The target is a macro domain-containing protein from Bacteroidota.

Target sequence: MIQSESNSINRPIYTPEHIDSLQPNEVFVFGSNLEGHHGGGAARTALKLFGAIYGQGVGLQGQSYAIPTMQGGIETIQPYVEDFVQFAKKNQHLFFYVTRIGCGIAGFRDEEIAPLFANALSLNNVCLPKSFVDYLDRLNIHLKQ

Starting binder: QSRRRRRLRDRLQRIYLEISEFLRRRFAGLDEDEFDRLEFRFTRAFDEVQNALLAEVEEEDAAQ

Predicted structure:
Amino acid sequence: MIQSESNSINRPIYTPEHIDSLQPNEVFVFGSNLEGHHGGGAARTALKLFGAIYGQGVGLQGQSYAIPTMQGGIETIQPYVEDFVQFAKKNQHLFFYVTRIGCGIAGFRDEEIAPLFANALSLNNVCLPKSFVDYLDRLNIHLKQ
Amino acid sequence: QSRRRRRLRDRLQRIYLEISEFLRRRFAGLDEDEFDRLEFRFTRAFDEVQNALLAEVEEEDAAQ
């Protein structure tokens, strides 16, 4: 009889478009405003289901992780994504589902956000949206030849 | 050119946050479920308008 690591074996390749439950060590990564209003989209899901804290716009909260996306352009988001990547590296016991942060009410295109997550591709405990991975793969294929 | 799109997006983000804050103050007396439905409807409606406006700017920029 094997005590399996079922959390790592049964996980999807890409962040599912709809997440309504999490295993205990899984974390829902969502785009926020810095004020932590959590009024719609993934932020509302995080608030209602995964322990996000009203008024907290950054970082781990319950089984969710907030990345602010509504303070300006991509350059304002990049340091928060870098902080997330470092957090994920330091917390290998947690598994992160990254949603399409910034691509809802914040109004960014997938192609603008996906490059911020290039350094997450090498992490075993981070799952990315299909659209982000597809874009990053196209960049690598184009650059190789 | 994406500069016009970025400016519009930034302005729409600020407007969304201002209206969202106003709704929270004005309707603080609603029960949790009633306010949740109000905020959700507002957010969806704003997102639809925002997507249309950003798409229009993209079309105009591509025609330049």

Every structure and effect on binding described here is a computer prediction, not a measurement.

## Variant 1: positions 16, 24 and 58

The binder receives Tyr16→Glu, Arg24→Val and Glu58→Leu. On the target, Tyr16 rests against Met70 and Ile105, Arg24 hydrogen-bonds to Tyr54, and Glu58 forms a salt bridge with Arg109.

Computationally, this variant binds far less favorably than its parent, the starting design. No reliable pose emerges, and any of the three mutations could be responsible.

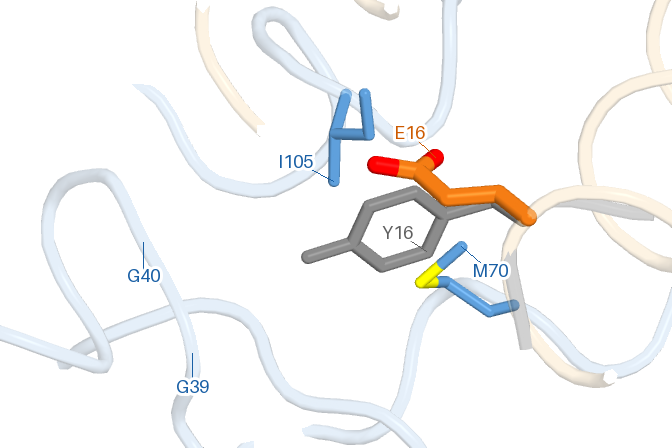
Tyr16→Glu on the parent's pose near target Met70 and Ile105, with the old side chain gray, the new one orange and target residues blue. Here and below, any dashes link polar atoms that lie close in one sampled model; only those that persist from model to model count as bonds in the text.

## Variant 2: positions 5, 39 and 40

Next come Arg5→Gln, Glu39→Asp and Phe40→Leu. Arg5 hydrogen-bonds to the target's Gly107 backbone, while Glu39 and Phe40 touch its Gly39 and Arg44, respectively.

Given these mutations, the binder is predicted to bind much worse. Its placement becomes uncertain, perhaps because all three shorter side chains fall short of their partners.

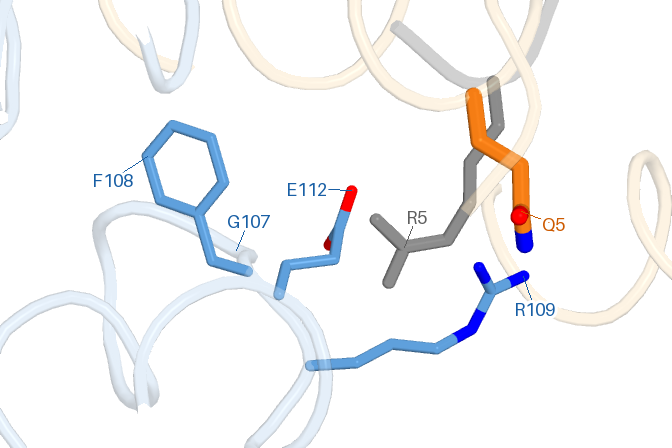
Arg5→Gln on the parent's pose, near target Gly107 and Arg109.

## Variant 3: positions 39, 40 and 58

Glu39→Lys, Phe40→Pro and Glu58→Ala replace second-helix residues that meet the target's Gly39, Arg44 and Arg109.

The predicted complex is far less stable, with no dependable arrangement. Proline tends to disrupt helices and alanine cannot form a salt bridge, so there are several possible causes.

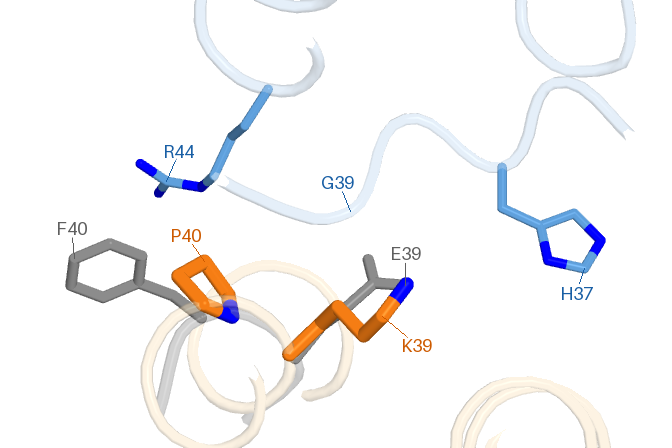
Glu39→Lys and Phe40→Pro on the parent's pose, near target Gly39 and Arg44.

## Variant 4: positions 16, 21 and 24

This variant combines Tyr16→Lys, Glu21→Asp and Arg24→Tyr in the first helix. Tyr16 covers the target's Met70 and Ile105, Glu21 grazes its His37, and Arg24 lies against its Tyr54.

Computed binding falls far below the parent's, and the pose is unresolved. As in variant 1, a charge at position 16 may suit its greasy partners poorly, though both variants also lose Arg24.

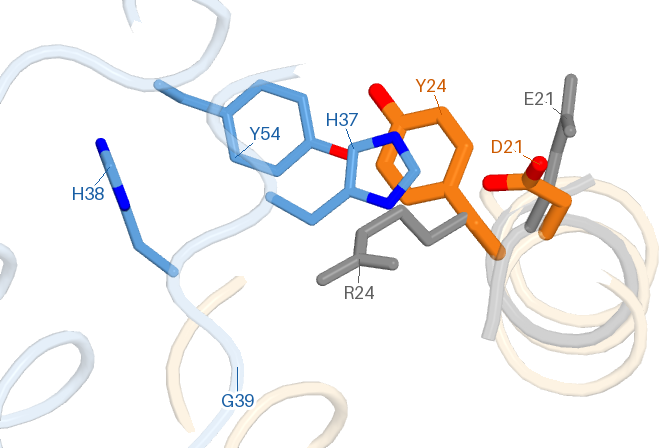
Glu21→Asp and Arg24→Tyr on the parent's pose, near target His37 and Tyr54.

## Variant 5: positions 39, 46, 47 and 58

The mutations are Glu39→Pro, Phe46→Glu, Asp47→Asn and Glu58→Arg. Phe46 and Asp47 both contact the target's Ile105, Glu39 its Gly39, and Glu58 its Arg109.

With these, the binder is expected to bind much worse, and it finds no convincing pose. Plausible culprits include a helical proline, a charge against target Ile105, and repulsion from target Arg109.

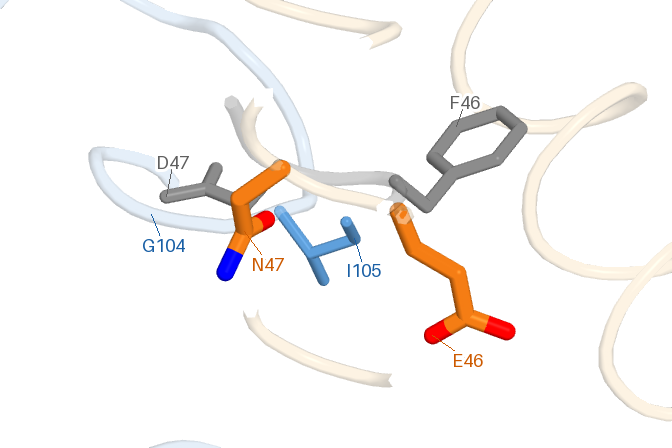
Phe46→Glu and Asp47→Asn on the parent's pose, near target Gly104 and Ile105.

## Variant 6: positions 1, 24 and 40

Here the changes are Gln1→Glu, Arg24→Lys and Phe40→Tyr. Gln1 has no steady partner, Arg24 hydrogen-bonds to target Tyr54, and Phe40 leans on target Arg44.

The modelled complex is more stable, and this variant becomes the parent. Lys24 still touches the target's Tyr54 without the hydrogen bond, Tyr40 stays on its Arg44, and Glu1 sits near its like-charged Glu112. Binder Ser20 and Glu21 settle against target His37, and Gln50 against target Ile105, while Leu17 leaves target Met70. A subtly better fit may explain the gain, but no single mutation can take credit.

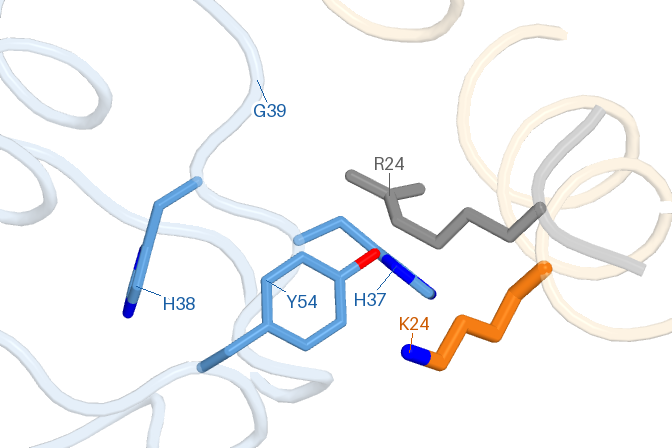
Arg24→Lys near target His37 and Tyr54.

## Variant 7: positions 32, 37 and 50

Glu32→Gln and Arg37→Glu alter residues with no lasting target contact. Gln50→Lys replaces one that touches target Ile105 and hydrogen-bonds to its backbone.

Computationally, this variant binds more favorably and takes over as parent. Lys50 hydrogen-bonds to the target's Gly104 backbone and lies along its Ile105 and Gly107. Lysine's reach may suit this loop, although Gln32 and Glu37, still without steady partners, could contribute indirectly.

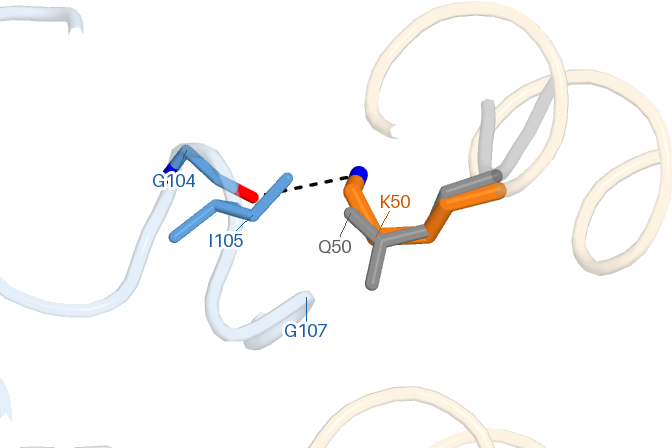
Gln50→Lys near target Gly104, Ile105 and Gly107.

## Variant 8: position 21

Glu21→Arg replaces a residue that now hydrogen-bonds to target His37.

Given this mutation, the binder is predicted to bind better, so it is carried forward. Arg21 forms a salt bridge with target Glu35. Presenting a positive charge to that acidic loop residue is the probable benefit.

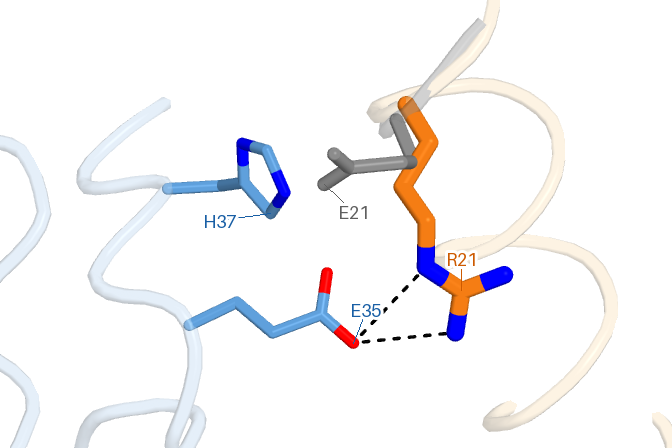
Glu21→Arg near target Glu35 and His37.

## Variant 9: position 16

Tyr16→Trp enlarges the ring that rests on the target's Met70 and Ile105.

The predicted complex is far less stable and has no trustworthy pose. This mutation acts alone, so aromatic character is not enough. The site probably requires a shape close to tyrosine's.

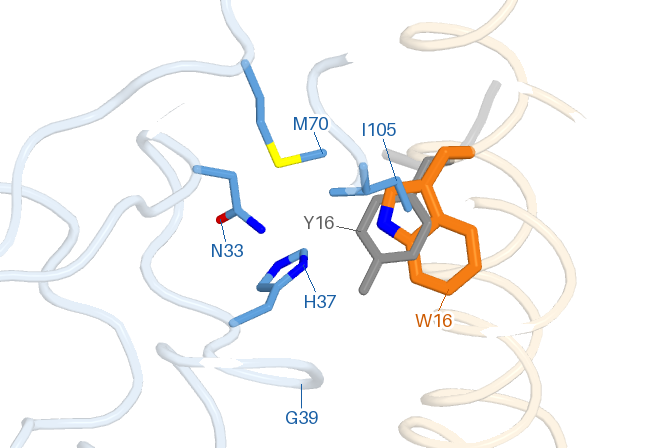
Tyr16→Trp on the parent's pose, near target Met70 and Ile105.

## Variant 10: position 1

Glu1→Arg reverses a negative charge close to target Glu112.

Computed binding is comparable to the parent's, and the parent stays. Arg1 finds no regular partner, suggesting that this chain end is too loosely held for its charge to matter much.

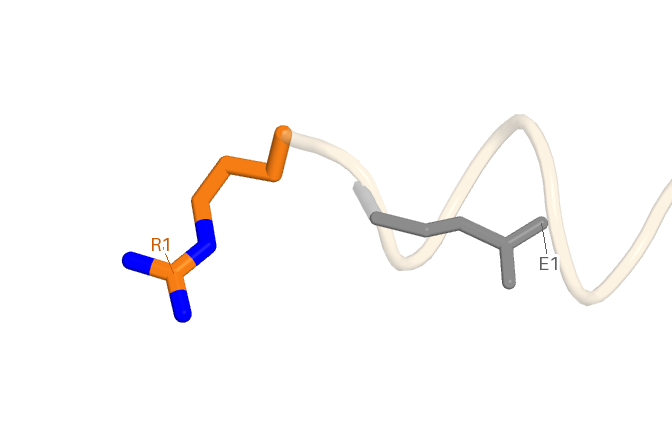
Glu1→Arg with the old binder laid onto the new pose, and no target residue close enough to draw.

## Variant 11: positions 5, 39 and 40

This variant carries Arg5→Glu, Glu39→Ala and Tyr40→Ile. Arg5 hydrogen-bonds to the target's Gly107 backbone, Glu39 touches its Gly39 and now hydrogen-bonds to its Tyr54, and Tyr40 meets its Arg44.

The binder is expected to bind much worse, with no clear placement. Like variant 2, it loses both Arg5 and the ring at position 40, so either may be important.

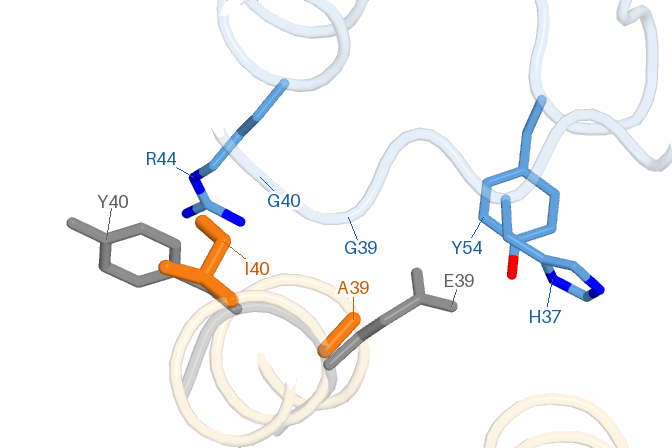
Glu39→Ala and Tyr40→Ile on the parent's pose, near target Gly39, Arg44 and Tyr54.

## Variant 12: positions 1, 17, 21 and 50

Glu1→Arg returns alongside Leu17→Phe, Arg21→Phe and Lys50→Tyr. The original residues sit by the target's Glu112, Asn33, Glu35 and Gly104, respectively.

The modelled complex is far less stable and its geometry is uncertain. Arg1 was neutral alone, which points toward the three new rings. They may crowd the interface, and they remove the Arg21 salt bridge and Lys50's amine.

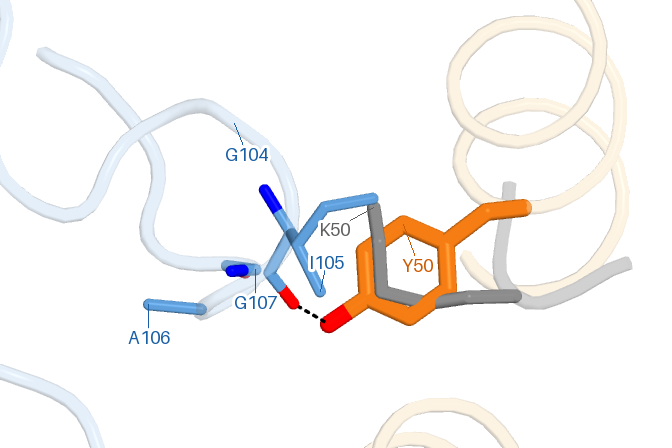
Lys50→Tyr near target Gly104, Ile105 and Gly107.

## Variant 13: positions 35, 39 and 47

The mutations are Phe35→Tyr, Glu39→Tyr and Asp47→Glu. Phe35 and Glu39 both contact target Tyr54, and Asp47 contacts target Ile105.

Computationally, this variant binds less favorably than the parent. Neither new tyrosine holds the target's Tyr54, with Tyr39 lying on its His37 and Gly39 instead. Glu47 keeps target Ile105, which gains binder Thr43 but loses Phe46, and Leu17 regains target Met70. The lost aromatic contacts may outweigh these additions.

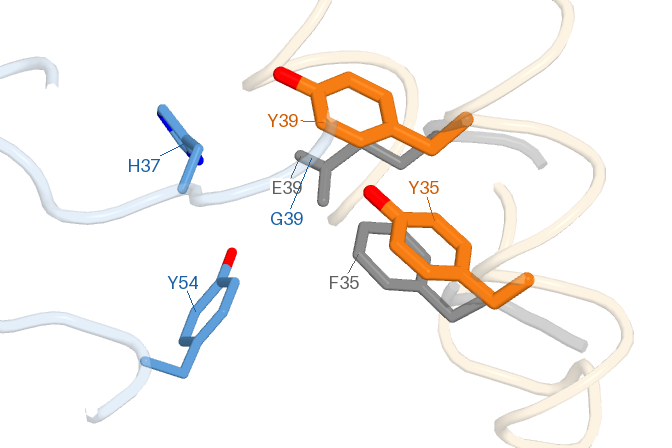
Phe35→Tyr and Glu39→Tyr near target His37, Gly39 and Tyr54.

## Variant 14: positions 20, 39, 51 and 58

This variant combines Ser20→Ala, Glu39→Leu, Asn51→Asp and Glu58→Asp. Ser20 touches the target's His37, Glu39 its Gly39 and Tyr54, and Glu58 its Arg109, while Asn51 has no steady partner.

With these mutations, the binder is expected to bind better, making it the new parent. Ala20 and Asp58 keep their partners, Asp51 remains free, and Leu39 retains only target Gly39. The contacts do not explain the gain, though alanine and leucine both favor helices.

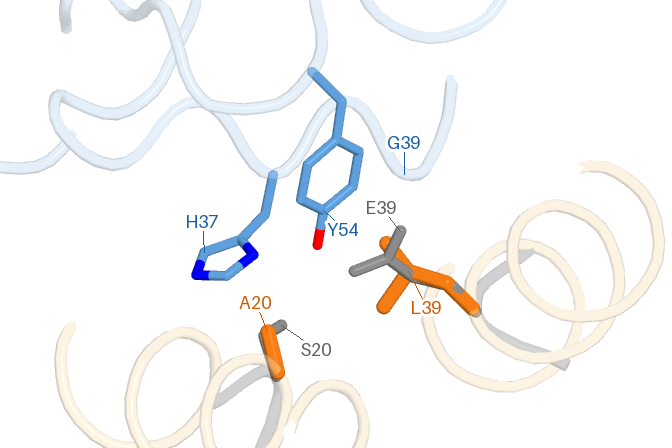
Ser20→Ala and Glu39→Leu near target His37, Gly39 and Tyr54.

## Variant 15: position 39

Leu39→Phe puts a ring where leucine meets target Gly39.

The predicted complex is less stable. Phe39 adds contact with target His37, but binder Phe35 loses target Tyr54, and a salt bridge between binder Glu37 and target Arg44 disappears. As with Tyr39, a ring here seems to displace neighboring contacts.

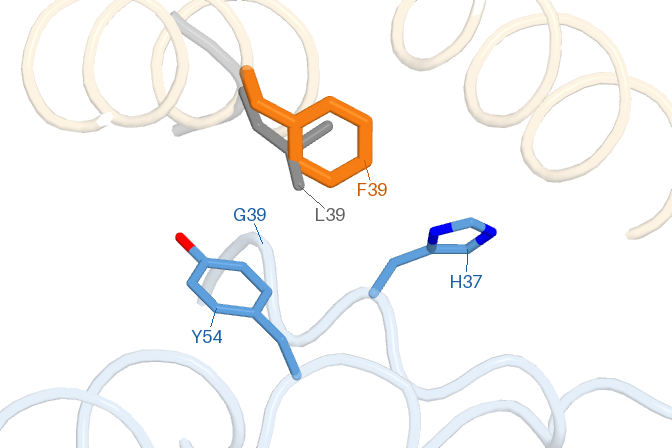
Leu39→Phe near target His37, Gly39 and Tyr54.

## Variant 16: position 20

Ala20→Lys lengthens and charges a small side chain that sits against target His37.

Computed binding is far worse than the parent's, and no credible pose remains. Serine and alanine both fit here, so there is probably too little room for lysine.

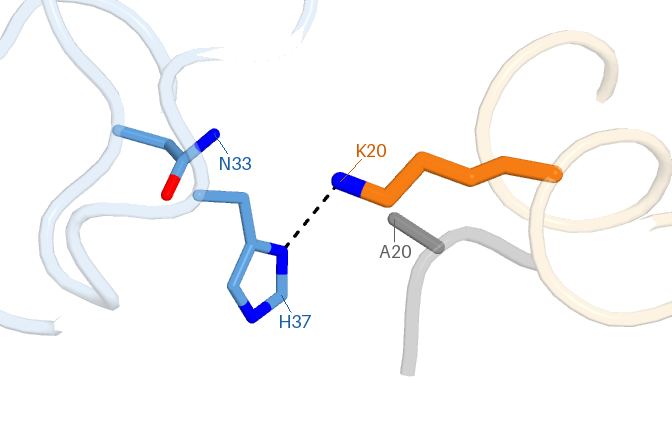
Ala20→Lys on the parent's pose, near target Asn33 and His37.

## What this target wants

The best design is variant 14, which also carries the mutations of variants 6, 7 and 8. It is predicted to bind far better than the start, with a well-defined interface.

Final binder: ESRRRRRLRDRLQRIYLEIARFLKRRFAGLDQDEFDELLYRFTRAFDEVKDALLAEVDEEDAAQ

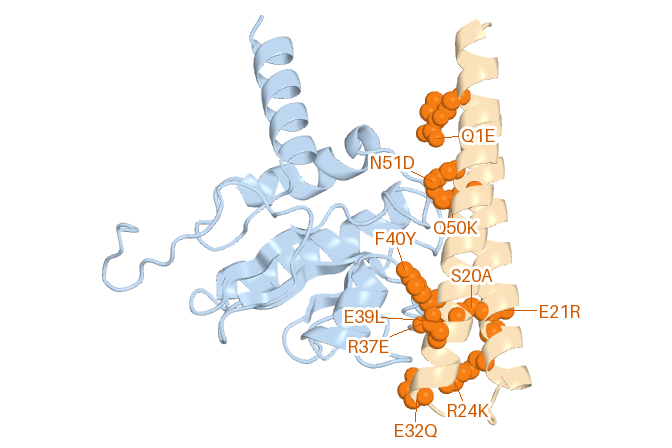
The final complex, with the target pale blue, the binder pale orange and side chains that differ from the start as orange spheres.

The predictions favor a binder that surrounds the target's Ile105 with Tyr16, Phe46, Asp47 and Lys50. Long polar side chains at binder positions 5, 13 and 50 hydrogen-bond to the backbone of the same loop. Binder Arg9 and Gln13 were never varied, so their importance rests on contacts alone.

Elsewhere, the predictions favor a small residue at position 20 against target His37, leucine over phenylalanine at 39, and probably a ring at 40 against target Arg44. Complementary charges complete the interface. Binder Arg21 and Arg9 meet the target's Glu35 and Glu112, and binder Asp33, Asp36, Glu37 and Asp58 face its Lys48, Arg44 and Arg109. Of these, only Arg21 was tested alone.

The clearest things to avoid are tryptophan at 16, lysine at 20 and a ring at 39. Helical prolines and charges at 16 or 46 also look unfavorable, though they were only tried alongside other mutations.